Q: The target is a PASTA domain-containing protein from Nocardioides, possibly just one domain of it. The site mixes greasy side chains with charged ones and exposed loop backbone. How does an antibody Fv cover the first without leaving the polar groups unpartnered?

Target: MSKGPELVEVPGVRAQGVDAARAQLESLGFVVQVENISDYLGLGYVFRTDPGAGELVPKGSTITLFLV

Starting Fv: VH: QVQLQESGPELVKPGASVKISCKASGYTSTYQFISWVKQSNGKSLEWIGIIAADDSTTNYNQKFKGKATLTVDQASSTAYMQLNSLTSEDSAVYYCVRLVVFPGAKEYWGQGTTLTVSS VL: DIVLTQSPSSIYASLGERVTLTCKASQDIKNSVNWFQQKPGKSPKTLIYRASRLADGVPSRFSGGGSGQDYSLTISSLEFEDIGIYYCLQVLYLPQTFGGGTRLEIK

A model of the two together, with the target as the first chain:
């Protein structure tokens, strides 16, 4: 019986590689998209997420990883 | 213009610890990452790990967990790497590499810190 | 860990020659390869990001290419200042890993 959306806190994944960050987020039920910043250097680090770390969002929400 | 200054060369005995610094000047970025690279005998390069300057989040190469500890002092714009339980295999040149993300992403290399561990 | 194998280990070339260095990855790294140069006694300098994107201030005689597991760095016309060691670096998977380097010398 649903009582409204189940909220999940977005974990901090900054400074991780994209594969590790994706795996962690997917294990919490998130959908992951990857975007490079406009000046992408190809260094392979997660710079930030949207929604950001610490935010409470519905389970199944899309989290965008921004890479540097 | 970003300027990086690593601490000077170190000569240490086996078993000791050392703390290498990497100070940045000349910029005001909200976001930076500092990574560290080991160069052995002028040839072999290894990525040690990275720290986010604003919240101290770290990620280490598994090979260096327990060997290296990365920290940042934001007030002085200085990153640190501590190396523990030194052996002759830790003798190398150590580089800090700063990523300044805004106004445009750019990577800056320090001049290197030579560490010599002698028995 | 991803292994990068650079070849040749050394190049001896004349001024003005076209020089090509190669870097082979142990698996597909999806163009997430950077190239950097280390001149004698100096710190490294990044030349190429993402297989083919020249870093700011790098002369246009440098170019990068390749895909999948096979990548290359080309100097179209060798100059004396190009002496040094050239490394490839993969940045897709952590830990980041480096090739063993190619030493470039002038005959």
């Amino acid at each position: 019986m649903s009582k409204g959306p189940e909220l999940v806190e977005v974990p901090g994944v900054r400074a991780q590689g994209v594969d590790a960050a994706r795996a962690q987020l997917e294990s919490l039920g998130f959908v992951v998209q990857v975007e490079n910043i406009s000046d992408y250097l190809g260094l392979g680090y997660v710079f930030r997420t949207d929604p950001g770390a610490g935010e409470l969002v519905p389970k199944g929400s899309t989290i965008t990883l921004f890479l540097v | 213009q970003v300027q990086l200054q690593e601490s000077g060369p170190e000569l240490v005995k086996p078993g000791a610890s050392v703390k290498i610094s990497c100070k940045a000047s000349g910029y005001t970025s909200t976001y930076q990452f500092i990574s560290w690279v080991k160069q052995s005998n002028g040839k072999s390069l290894e990525w040690i790990g990275i720290i986010a300057a604003d919240d101290s989040t770290t990620n280490y190469n598994q090979k260096f967990k327990g060997k290296a500890t990365l920290t940042v002092d934001q007030a002085s714009s200085t990153a640190y790497m501590q190396l523990n339980s030194l052996t002759s295999e830790d003798s190398a040149v150590y580089y800090c590499v700063r990523l300044v993300v805004f106004p445009g992403a750019k990577e800056y290399w320090g001049q290197g810190t030579t560490l010599t561990v002698s028995s | 860990d991803i292994v990068l194998t650079q070849s040749p280990s050394s190049i001896y070339a004349s001024l003005g020659e076209r020089v090509t260095l190669t870097c082979k990855a142990s698996q597909d790294i999806k163009n997430s390869v950077n190239w950097f140069q280390q001149k004698p006694g100096k710190s490294p300098k990044t030349l190429i990001y993402r297989a083919s994107r020249l870093a700011d201030g790098v002369p246009s005689r440098f170019s990068g290419g390749g895909s999948g597991q096979d990548y290359s760095l080309t100097i179209s016309s060798l100059e004396f200042e190009d002496i040094g060691i050239y490394y490839c670096l993969q940045v897709l998977y952590l830990p980041q890993t480096f090739g063993g380097g190619t030493r470039l010398e002038i005959k």

A: All structures and binding effects here are computed, not measured. Binder residues are marked HC or LC for heavy or light chain, numbered sequentially along each; unmarked residues are the target's. Initially, HC aromatics cover Y45 and F47, HC D54 and HC D55 pair with R14, and the LC lies along the loop from D39 to L43. Each round is compared with the template, the best design so far.

Q: With HC A52L, HC G104K, HC A105N and LC S32L, would the binder hold on more firmly?

A: Yes, more firmly, by prediction, and this becomes the template. In CDR-H3, HC N105 keeps the alanine's contact with L41 and adds a hydrogen bond to the D39 backbone, as an amide can and a methyl cannot. HC L52 reaches from CDR-H2 to rest against R14 and A15, while HC K104 and LC L32 only graze the target. No single mutation can be credited.

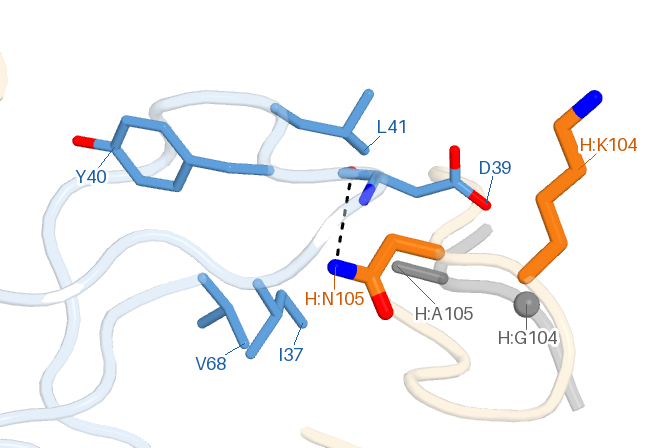
HC A105N and HC G104K near D39, Y40 and L41, with old side chains gray, new ones orange and target residues blue. Only one of the repeated predictions is pictured each time, with dashes for its possible hydrogen bonds; a bond that most other predictions lack is treated as absent in the text.

Q: What is the net effect of HC E107F, LC L32Y and LC R53F?

A: A predicted net loss, so the template stays. HC F107 gains contact with L41 and L43, and LC Y32 with Y40 and L67. But in CDR-L2, LC F53 loses the arginine's hydrogen bond to the Y40 backbone. More aromatic contact apparently fails to compensate for the other changes.

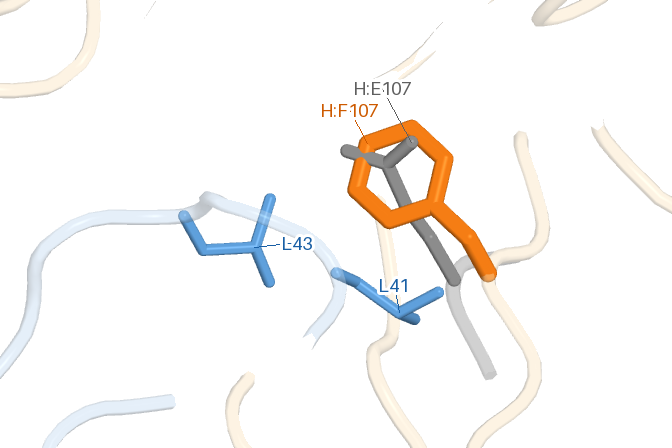
HC E107F beside L41 and L43.

Q: Are HC T57S and LC L94K worth making?

A: Probably, yes. A gain is predicted, and both carry forward. In CDR-L3, LC K94 still lies against G17 and Y45, and adds a hydrogen bond to the L43 backbone. Lysine plausibly suits this spot by offering a greasy stem with a polar tip. HC S57 settles against R14, which threonine only brushed, though some hydrogen bonds elsewhere disappear.

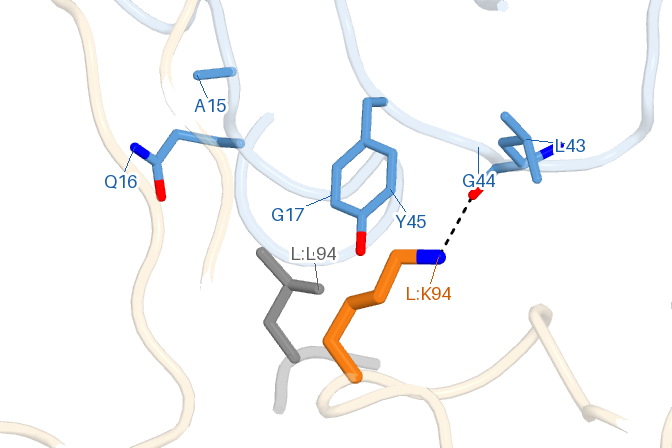
LC L94K near G17, L43 and Y45.

Q: How do HC Y31I, HC F33V, HC K104R and LC K94L compare with the template?

A: They probably underperform it by a wide margin. In CDR-H1, HC I31 still meets F47, but HC V33 keeps only Y45, giving up the ring's reach to A15, F47 and V68. HC R104 finds no lasting partner, and LC L94 cannot bond to the L43 backbone. Any of these losses could contribute.

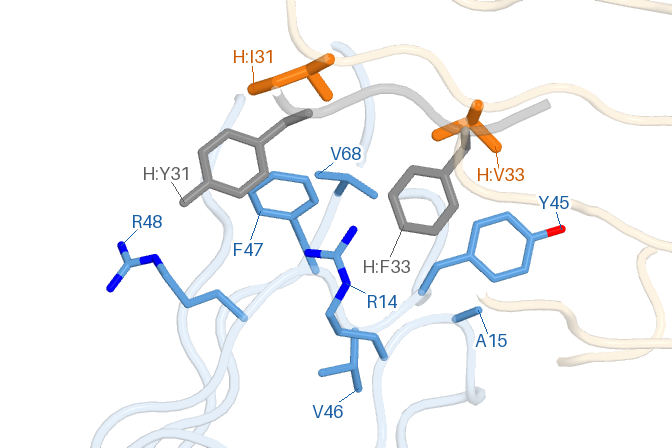
HC F33V and HC Y31I near Y45, F47 and V68.

Q: Would LC V91A be preferred for engaging the target?

A: Yes, it is predicted to bind better and becomes the template. This CDR-L3 alanine keeps L43 but lets go of G42. Nearby, LC N34 gains a hydrogen bond to the L41 backbone, while LC R53 loses its bond to Y40. The mutation stands alone, so the gain is its own; perhaps the loop seats differently, but the contacts give no clear reason.

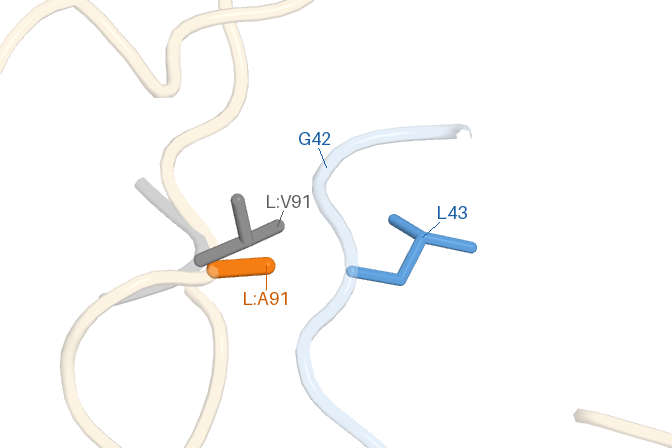
LC V91A beside G42 and L43.

Q: Would HC S57F give a firmer hold?

A: No, a much weaker one is predicted. The serine now only skims R14 and A15, whereas the ring presses against both, and no other contact changes. The contacts do not explain the drop, though a bulky hydrophobe may be unwelcome beside the charged R14.

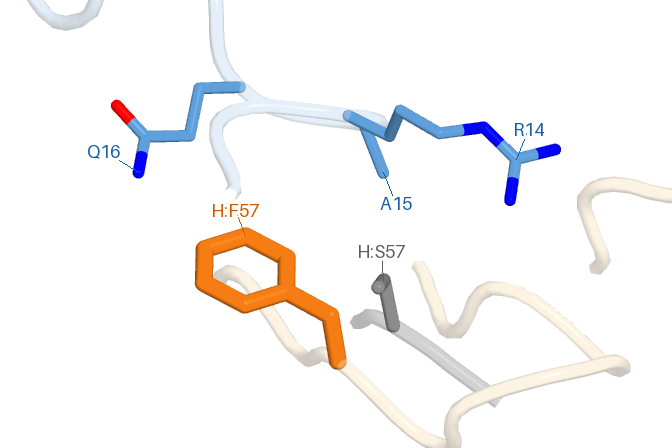
HC S57F near R14, A15 and Q16.

Q: What do HC D55Y, LC A91I, LC Y93K and LC Q96W do overall?

A: They bring a large predicted loss. The variant cannot be placed reliably on the target, so its contacts are unknown. It removes the carboxylate of HC D55, which pairs with R14, and the amide of LC Q96, which hydrogen-bonds to Y45. Those are plausible causes, but neither is isolated.

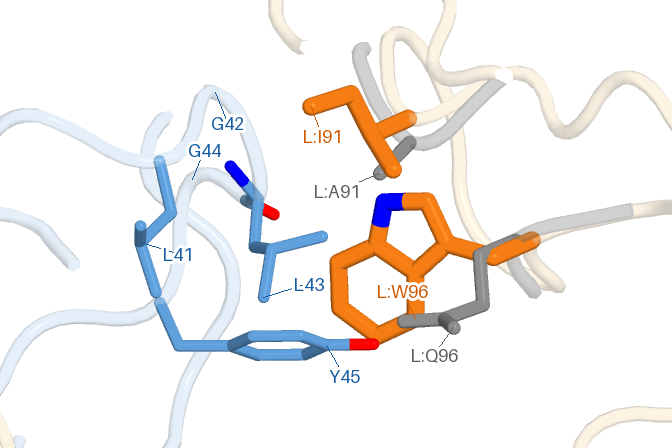
LC A91I and LC Q96W, overlaid on the template's pose, near G42, L43 and Y45.

Q: Is it worth trying HC V101I, HC F102G and LC L92R?

A: Probably, since binding is predicted to improve, making this the template. HC I101 keeps F47 and V68, and its extra carbon extends the contact to I37. LC R92 forms a salt bridge with D19 on the target's helix, which leucine scarcely reached. HC position 102 has no persistent contact before or after. The hydrophobic and charge matches may both help.

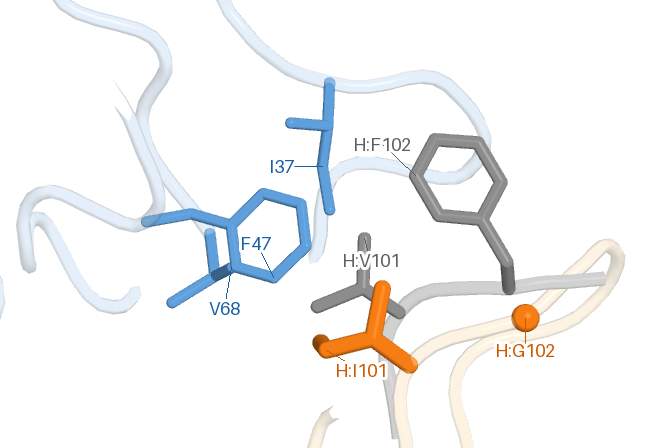
HC V101I and HC F102G near I37, F47 and V68.

Q: How do LC L32V and LC A91Y measure up?

A: They probably match the template, which stays. LC V32 loses the leucine's contact with G42, and LC Y91 touches L43 as alanine did. HC N105 trades its bonds with D39 for one to the Y40 backbone. A large residue can therefore fit at LC position 91, at least beside a smaller LC V32.

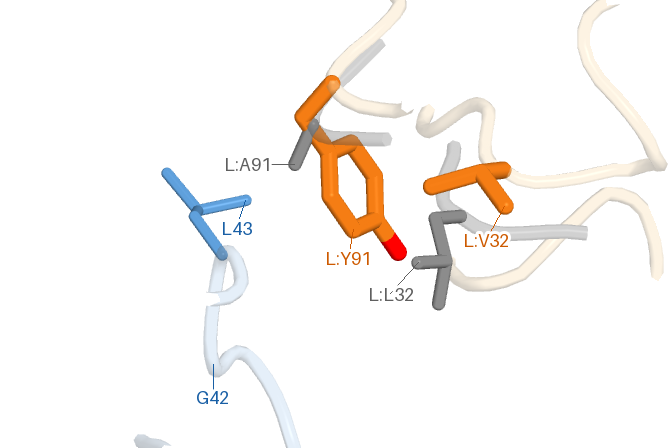
LC A91Y and LC L32V near G42 and L43.

Q: Is HC F33L preferable to the template?

A: No, neither is predicted to bind better. Leucine keeps Y45 but loses F47 and V68, while HC I50 picks up A15. The ring thus seems dispensable, perhaps because HC I101 also covers F47 and V68.

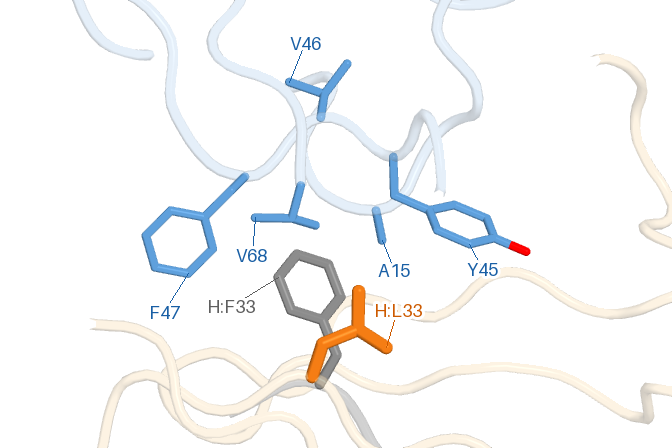
HC F33L near Y45, F47 and V68.

Q: Would HC L52A with LC K94H tighten the hold?

A: No, the modelled hold is about as firm as before. HC A52 keeps R14 but loses A15, and LC H94 gives up the lysine's contacts with G17, Y45 and the L43 backbone. New contacts from HC L99 and HC E107 to L43 may compensate. Neither replaced side chain looks essential.

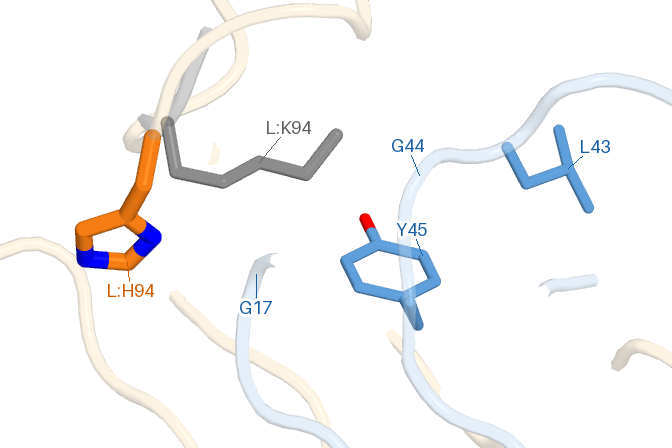
LC K94H near G17, L43 and Y45.

Q: What is the net result of HC I50Y, HC L52V and HC N105K?

A: A large loss in computed binding, with no dependable model of the complex. In the template, HC I50 rests against Y45, HC L52 against R14 and A15, and HC N105 bonds to the backbone of S38 and D39. Tyrosine might crowd Y45, and lysine might not reproduce the short amide's bonds, but both are guesses.

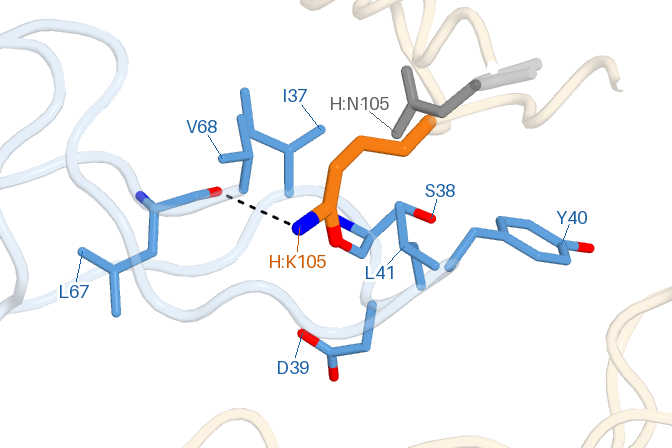
HC N105K near S38, D39 and L41.

Q: Are HC P103Y, HC K104H, LC A91M and LC K94N worthwhile?

A: Probably not; binding is predicted to fall sharply. HC K104 has a salt bridge with D39 in this template, and the shorter, mostly neutral histidine loses it. LC N94 drops the lysine's contacts. HC Y103 remains at the fringe of D39, and LC M91 still meets L43. Since losing the LC K94 contacts was tolerated earlier, that alone seems an unlikely explanation.

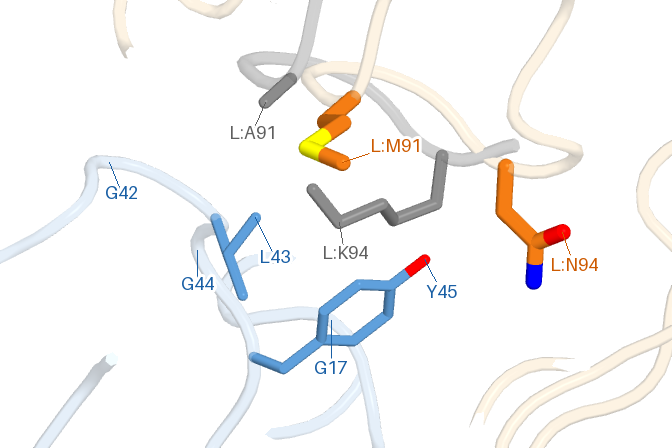
LC K94N and LC A91M near G17, L43 and Y45.

Q: How does LC Y49F compare?

A: It probably matches the template. This framework ring lies against L41 either way, suggesting that the hydroxyl adds little.

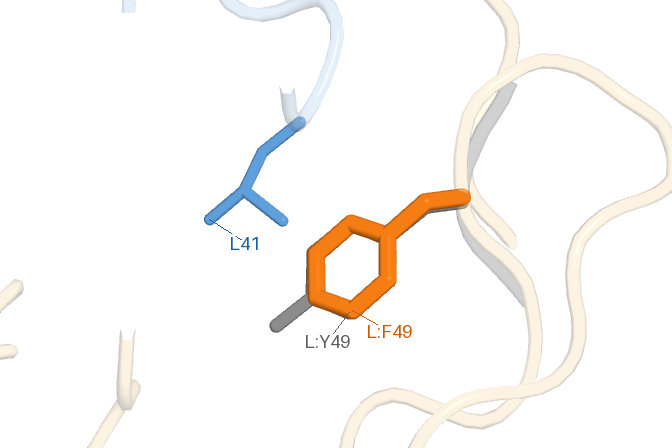
LC Y49F beside L41.

Q: Would HC K104G, LC R92L and LC K94F be preferred?

A: No, the template is predicted to bind better. The salt bridges to D39 and D19 both vanish, although HC G104 bonds to D39 through its backbone. LC F94 spreads over G17, G44 and Y45 but loses the bond to L43, which LC Q96 takes up. The missing charge pairs are a reasonable suspect.

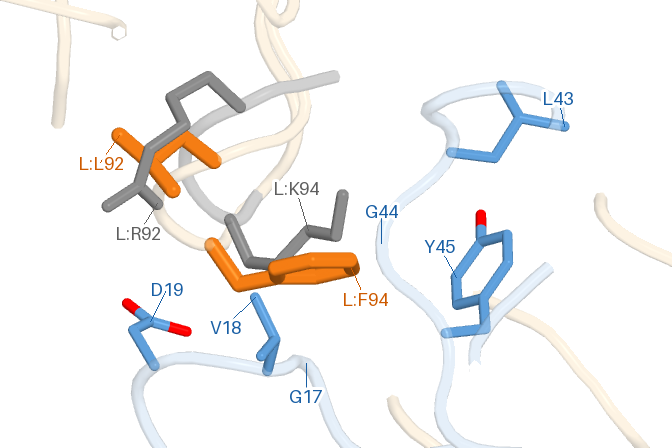
LC K94F and LC R92L near G17, D19 and Y45.

Q: Would HC D55S, HC N59L, HC I101L and HC N105F grip more firmly?

A: No, far less firmly, by prediction. HC S55 loses the salt bridge with R14, HC L59 the bond to the A15 backbone, and HC F105 the bonds to S38 and D39. HC L101 keeps only F47. New nonpolar contacts, including HC F105 with I37 and V68, apparently cannot replace these.

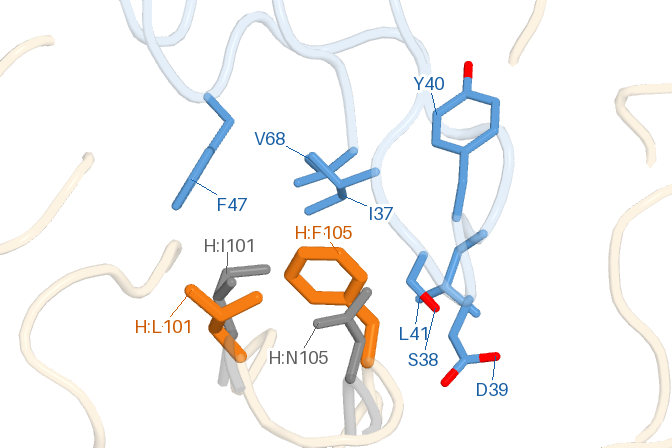
HC N105F and HC I101L near I37, D39, F47 and V68.

Q: Which design comes out best?

A: The template from round eight, predicted to bind far better than the start, with a confidently modelled interface. It carries HC A52L, HC T57S, HC V101I, HC F102G, HC G104K, HC A105N, LC S32L, LC V91A, LC L92R and LC L94K.

Final Fv: VH: QVQLQESGPELVKPGASVKISCKASGYTSTYQFISWVKQSNGKSLEWIGIILADDSSTNYNQKFKGKATLTVDQASSTAYMQLNSLTSEDSAVYYCVRLVIGPKNKEYWGQGTTLTVSS VL: DIVLTQSPSSIYASLGERVTLTCKASQDIKNLVNWFQQKPGKSPKTLIYRASRLADGVPSRFSGGGSGQDYSLTISSLEFEDIGIYYCLQARYKPQTFGGGTRLEIK

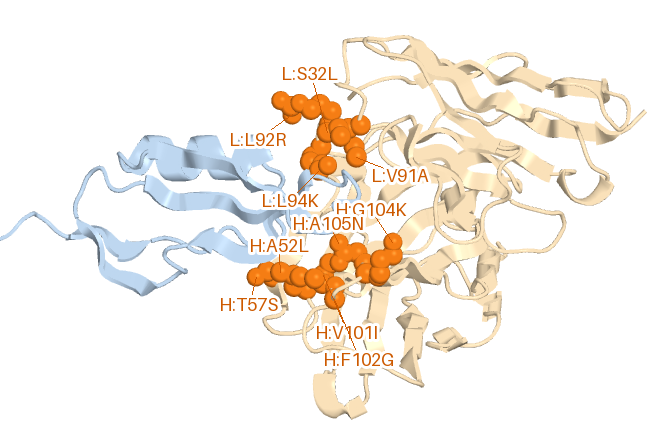
The final complex, with the target pale blue, the binder pale orange and side chains that differ from the start as orange spheres.

Q: What does this target want from a binder?

A: The predictions favor a hydrophobic center with well-matched polar partners around it. HC Y31, HC F33, HC W47, HC I50 and HC I101 cover the patch formed by I37, Y45, F47 and V68, while a ring at LC position 49 meets L41. Acidic HC D54 and HC D55 face R14, and basic HC K104 and LC R92 face D39 and D19. Amides at HC N59 and HC N105 bond to exposed backbone, and another at LC Q96 to Y45. Alanine is favored over valine at LC position 91, while leucine at HC position 33 and histidine at LC position 94 can be tolerated.

The clearest thing to avoid is phenylalanine at HC position 57. Trading salt bridges or backbone-binding amides for hydrophobic bulk also fares poorly in the predictions, though that evidence comes from combined mutations.